User: How does this starting design, a 74-residue minibinder, sit on methylmalonyl-CoA epimerase from Nitrosarchaeum sp.?

Target: MMKLHHIGIVVSKISESFPEITKYIKFDETTIPSLITSQKVNVCFLKIGEIKLELIEPIGDDSPVTNFAQKGGGFHHLCFEVPNLRKQLDEFVNNGARVIVEPVKGFEDRLTAFVLFNMVHTKMNLIELAEPRKL

Starting binder: SEVLEVLLHALKPVAEKVEGITDPSIKAQAQQAIKDMRREVKRILEEAPEEEKDEVLREAWERFLARLRRIKAQ

A model of the two together, with the target as the first chain:
């Protein structure tokens, strides 16, 4: 069962963006910044209802999101939680998606991957897949 | 640190919500949770090794959220 987990938003600094967005939106809960070593980013989750926004800040010049952040940032990706990452990746690849980041430990110590859909009329092709959090 | 800055920003809306609680017992418990969290932040800043402070702050924040959920579930 695929479930939308979060909408990823790249920012320059979480400490600047967090008070800015929370001025307008009253989130149910928030985390504080956490490092994702494999992706070279800090992330912060802002929960409203069943959905989370993920604020994503690059760490270092070699982060995959550094250039995007420097150009003003913004919407980056959707993340879906899936019960079996490998199975879902195979299904997406069979439908023409391309794996961008092979399975690796990501946010909340979850197994994660990134894929690029091949949609031409719907320009929302960058997708993260994450397995459920293990305690 | 950025973790501390965001934590302090995140406490503000929580404190505002807590002041709006109408049940006096629930409000008092939530107010105490906030006081305990602020004390814990001070302790972490004074006592934790510098390289561990951010992770200890994250762990304390998660415990704080869990405590608030338990208070709200009453």
């Amino acid at each position: 069962m695929m479930k939308l987990h979060h909408i990823g938003i790249v920012v320059s600094k979480i400490s600047e963006s967090f008070p800015e967005i929370t001025k307008y939106i009253k989130f149910d809960e928030t985390t504080i910044p956490s490092l994702i070593t494999s992706q070279k980013v800090n992330v912060c989750f802002l929960k409203i209802g069943e959905i989370k926004l993920e604020l994503i800040e690059p760490i270092g010049d070699d982060s995959p999101v550094t250039n995007f952040a420097q150009k003003g940032g913004g919407f980056h990706h959707l993340c879906f939680e899936v019960p079996n990452l490998r199975k879902q990746l195979d299904e997406f690849v069979n439908n023409g998606a391309r794996v961008i980041v092979e399975p690796v430990k990501g946010f909340e110590d979850r197994l994660t991957a990134f894929v690029l859909f091949n949609m031409v009329h719907t320009k929302m092709n960058l997708i993260e897949l994450a397995e459920p959090r293990k305690l | 640190s950025e973790v501390l800055e965001v934590l302090l920003h995140a406490l503000k809306p929580v404190a505002e919500k807590v002041e709006g609680i109408t049940d006096p017992s629930i409000k008092a418990q939530a107010q105490q949770a906030i006081k305990d969290m602020r004390r814990e932040v001070k302790r972490i800043l004074e006592e934790a090794p510098e390289e561990e402070k951010d992770e200890v702050l994250r762990e304390a924040w998660e415990r704080f959220l869990a405590r608030l959920r338990r208070i709200k579930a009453q």

Reply: Binder helix 1 lies against target I14, S15, F18, P19, I32 and P33, while helix 3 follows the target stretch from E29 to S34. All structures and outcomes here are computed predictions, not laboratory measurements. Each mutant is made from the current lead, the best binder so far, and compared with it.

User: Is V6F harmful or helpful?

Reply: Very harmful, the prediction suggests. Binder V6, in helix 1, nestles among target I14, S15, F18, I32 and P33. With phenylalanine, no reliable binding arrangement emerges, probably because the ring is too large for that space.

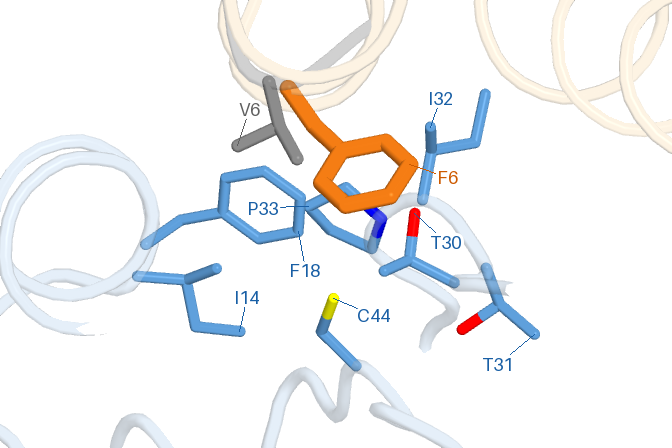
V6F overlaid on the earlier pose near target I14, F18, I32 and P33, with the old side chain gray, the new orange and target residues blue. Throughout, dashed lines are the polar contacts of just the one model drawn; the text counts only contacts that most of the models share.

User: What does A10M do to binding?

Reply: It sharply weakens predicted binding. Binder A10 rests against target F18, and the mutant has no dependable pose. Helix 1 may approach too closely here to accommodate methionine.

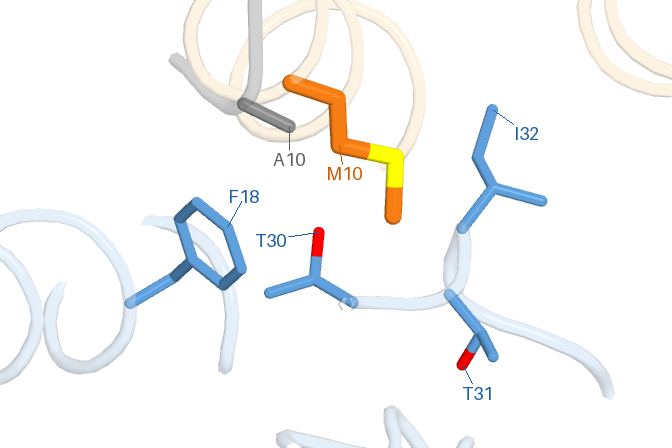
A10M with target F18, T30, T31 and I32.

User: True or false: M37L changes binding very little.

Reply: True, as modelled. Neither side chain at this helix 2 position keeps contact with the target. Binder R69 gains packing against target E29, but the lead stays.

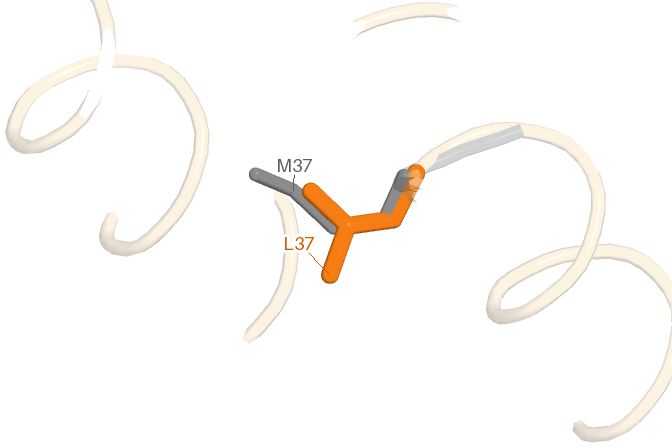
M37L, with no target residue near enough to show.

User: How does H9D change affinity?

Reply: Predicted affinity is about unchanged. Binder H9 lies against target F18 and P19, while aspartate reaches only F18, and binder R69 again gains packing on target E29. Position 9 seems to tolerate losing its ring.

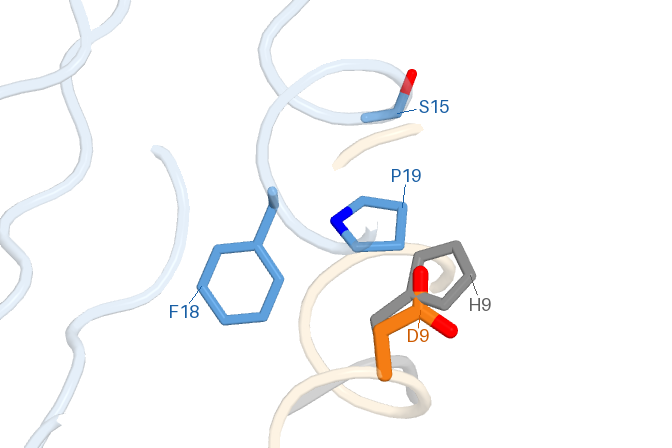
H9D with target S15, F18 and P19.

User: Does L65K make this a weaker binder?

Reply: It is predicted to be stronger, in fact. In helix 3, leucine only grazes target E29 and T30. Lysine packs against both and hydrogen-bonds to the T30 backbone, so a polar donor probably suits this spot better. L65K joins the lead.

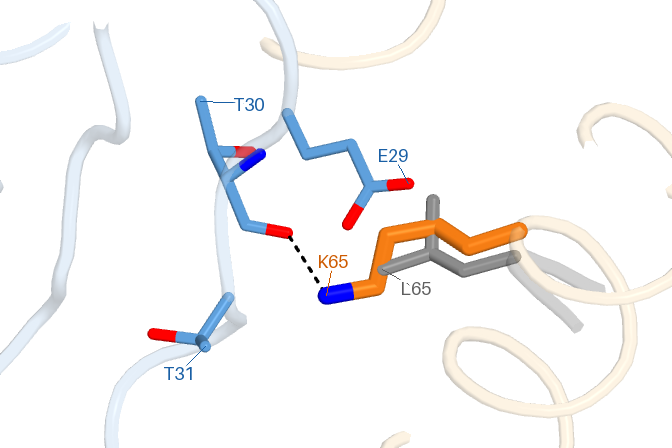
L65K with target E29, T30 and T31.

User: Is P13L harmful or helpful?

Reply: Helpful, by the prediction. Binder P13 has no lasting target contact, whereas leucine reaches target T22. The added packing may explain the gain, and removing a proline could also steady helix 1. P13L is carried forward.

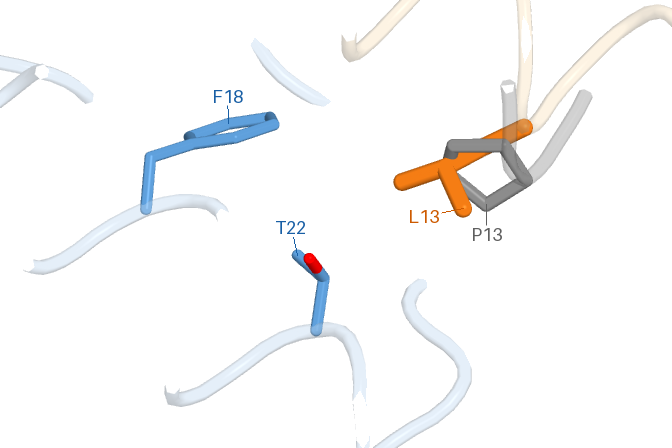
P13L with target F18 and T22.

User: What do E5L, L7I and K17E together do to binding?

Reply: They greatly weaken predicted binding. In the current lead's helix 1, E5 touches target S15, L7 touches target I32, and K17 hydrogen-bonds to the backbone of target F27 and D28. The mutant yields no trustworthy pose. Glutamate cannot donate those bonds, but the substitutions cannot be judged separately.

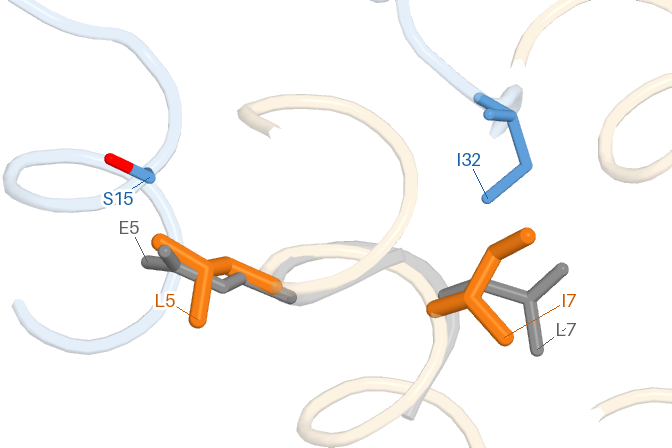
E5L and L7I with target S15 and I32.

User: True or false: E62M changes binding very little.

Reply: False; predicted binding deteriorates badly. Binder E62, in helix 3, only brushes target T31, and methionine makes no consistent contact. Binder W61 also loses its packing on target T31, and binder K65 on target E29. The helix may shift, though E62's faint contact hardly explains so large a drop.

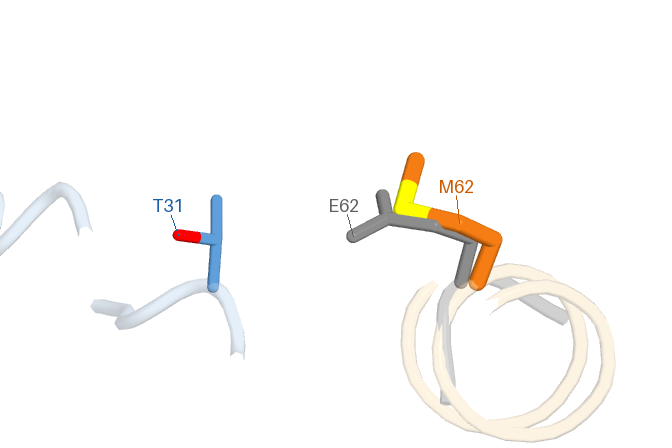
E62M with target T31.

User: How does R69S change affinity?

Reply: It is expected to lower it. Binder R69, in helix 3, forms a salt bridge with target E29. Serine, short and uncharged, loses touch with the target, suggesting that the charge pair matters.

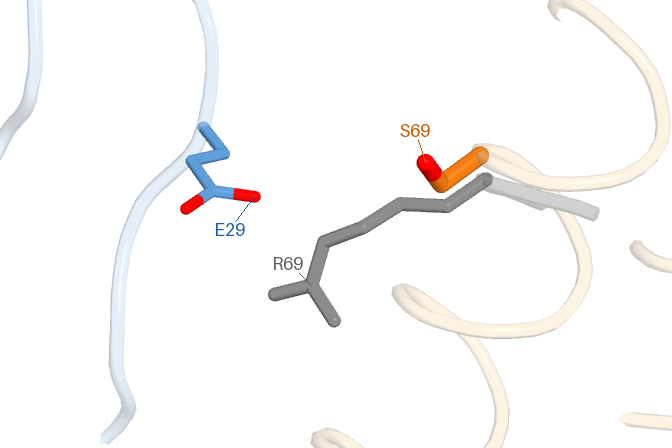
R69S with target E29.

User: Do V6T, L7F and K17Q together make a weaker binder?

Reply: Yes, weaker in the prediction. Threonine, more polar than valine, keeps target F18 and P33 but loses I14, S15 and I32. Binder F7 still meets target I32, and binder Q17 bonds to the backbone of target F27 but not D28. Binder E5 gains a hydrogen bond to target S15. The thinner packing at position 6 is a plausible but unproven cause.

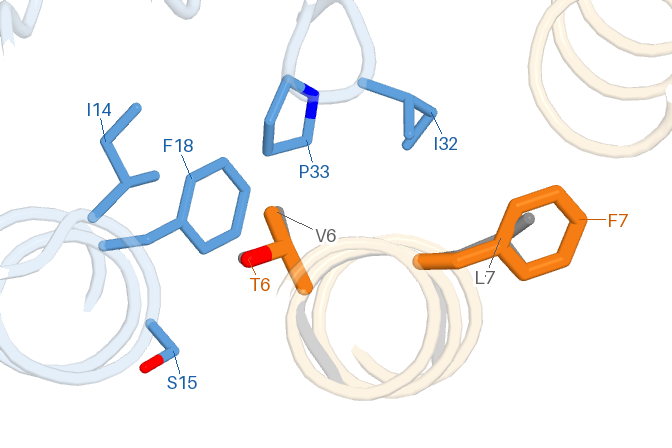
V6T and L7F with target I14, S15, F18, I32 and P33.

User: Is K65N harmful or helpful?

Reply: Neither, as computed, so the lead keeps lysine. Asparagine also packs against target E29 and bonds to the backbone of target T30. That suggests the hydrogen bond counts for more than the positive charge.

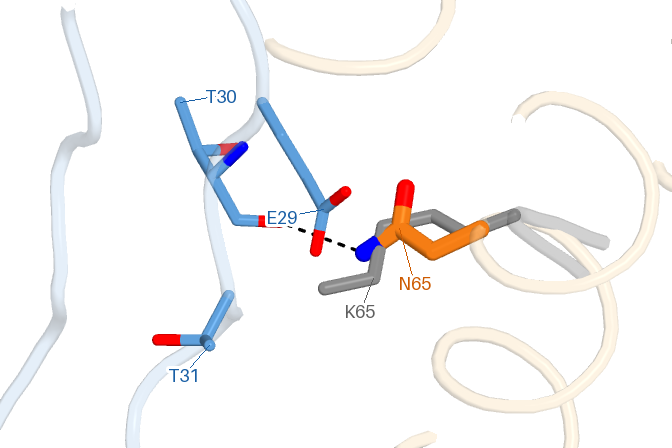
K65N with target E29, T30 and T31.

User: What does A30G do to binding?

Reply: Nothing notable; predicted binding holds steady. Binder position 30, in helix 2, stays clear of the target as either residue. The lead is unchanged.

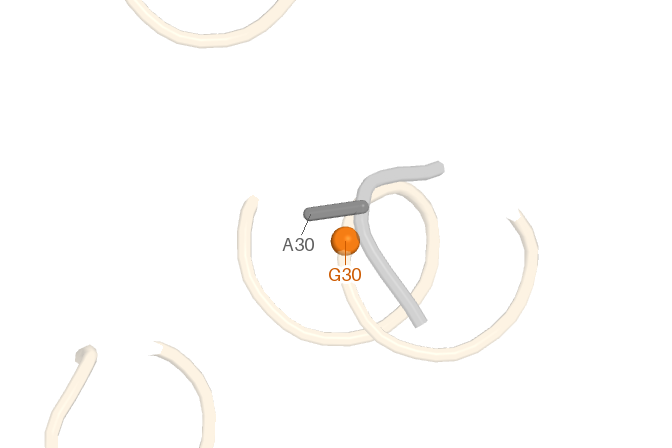
A30G, with no target residue within drawing range.

User: True or false: L7G, H9Y and K65N together change binding very little.

Reply: False; modelled binding improves, and all three enter the lead. Binder G7 only skims target I32, which binder V6 also stops contacting. Binder Y9 keeps histidine's contacts with target F18 and P19, and binder N65 keeps lysine's with target E29 and T30. Tyrosine's larger ring may cover its patch better, or glycine may let the helix settle. K65N is neutral alone, but no single substitution can take the credit.

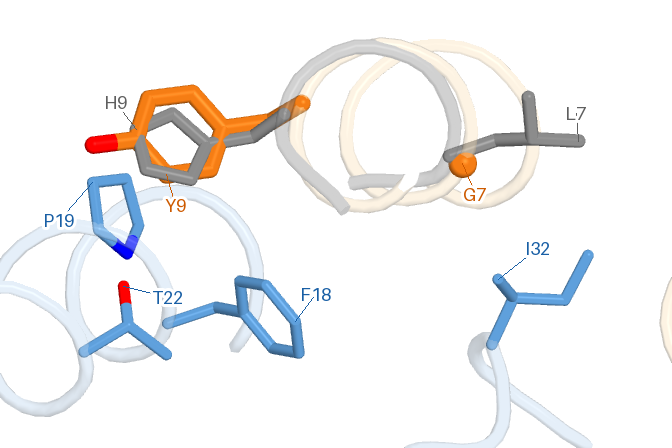
H9Y and L7G with target F18, P19, T22 and I32.

User: How does V3M change affinity?

Reply: Predicted affinity falls. Methionine in helix 1 touches target I32 and P33 just as valine does, but binder R58 loses its packing on I32 and its hydrogen bond to the P33 backbone. The longer side chain may crowd the arginine out.

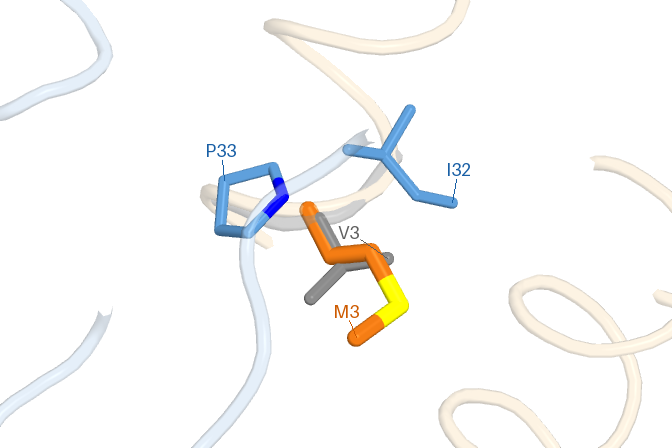
V3M with target I32 and P33.

User: Do E2F, V6K and A10L together make a weaker binder?

Reply: Yes, far weaker in the prediction. Binder E2 hydrogen-bonds to target S15 and the backbone of I14 and S15, while binder V6 and A10 both lean on target F18. The mutant finds no convincing pose. Lost hydrogen bonds, a buried charge and added bulk could each contribute.

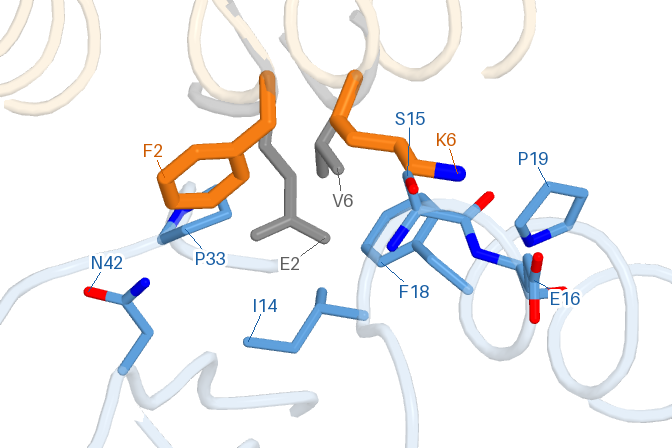
E2F and V6K overlaid on the earlier pose near target I14, S15, F18 and P33.

User: Is E2W harmful or helpful?

Reply: Severely harmful, as modelled, with no credible pose remaining. Tryptophan is bulky and cannot accept the hydrogen bonds that binder E2 takes from target I14 and S15. Those bonds seem to outweigh any repulsion between E2 and nearby target E57.

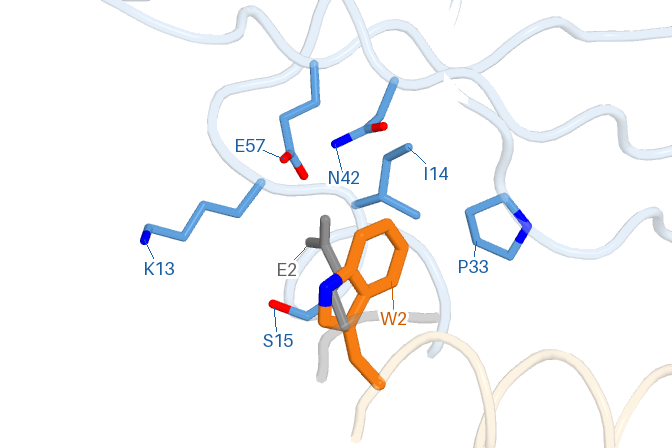
E2W with target K13, I14, S15 and E57.

User: What does R58M do to binding?

Reply: It weakens predicted binding drastically. Binder R58, in helix 3, lies against target I32 and S34 and hydrogen-bonds to the P33 backbone. With methionine, the pose becomes uncertain, probably because it offers length without a hydrogen-bond donor.

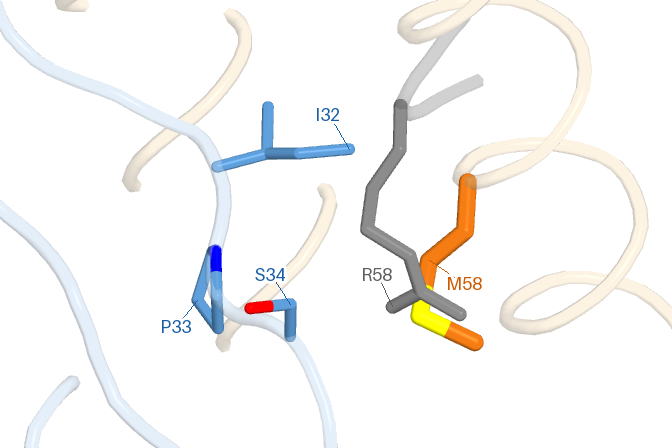
R58M with target I32, P33 and S34.

User: Which design is best overall, and what does this target want?

Reply: The best carries L7G, H9Y, P13L and L65N. It has a confidently modelled interface and is predicted to bind far better than the start.

Final binder: SEVLEVGLYALKLVAEKVEGITDPSIKAQAQQAIKDMRREVKRILEEAPEEEKDEVLREAWERFNARLRRIKAQ

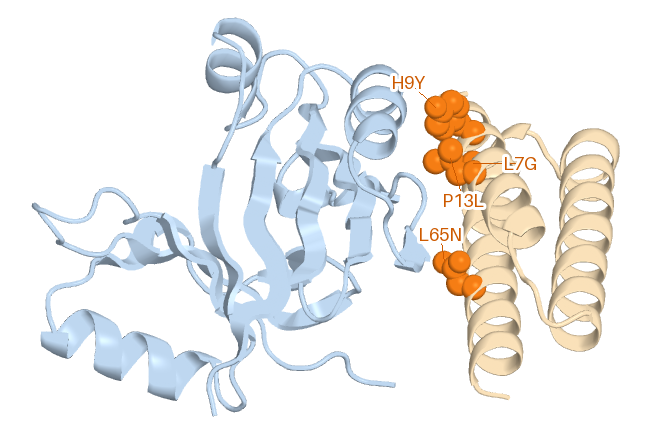
The final complex, with the target pale blue, the binder pale orange and side chains that differ from the start as orange spheres.

On binder helix 1, the predictions favor compact nonpolar side chains: V3 against target I32 and P33, V6 among target I14, S15, F18 and P33, and A10 against target F18. Leucine at binder position 13 extends that face to target T22. Binder positions 7 and 9 look more permissive, with glycine and tyrosine favored only as part of a combination.

They also favor polar anchors: binder E2 bonded to target I14 and S15, binder R58 to the target P33 backbone, lysine or asparagine at binder 65 to the target T30 backbone, and binder R69 paired with target E29. Binder W61 lies along target T30 to I32, though no mutant tests it.

The predictions argue against adding bulk at binder positions 3, 6 and 10, swapping E2, R58 or E62 for hydrophobic residues, and giving up the salt bridge at R69.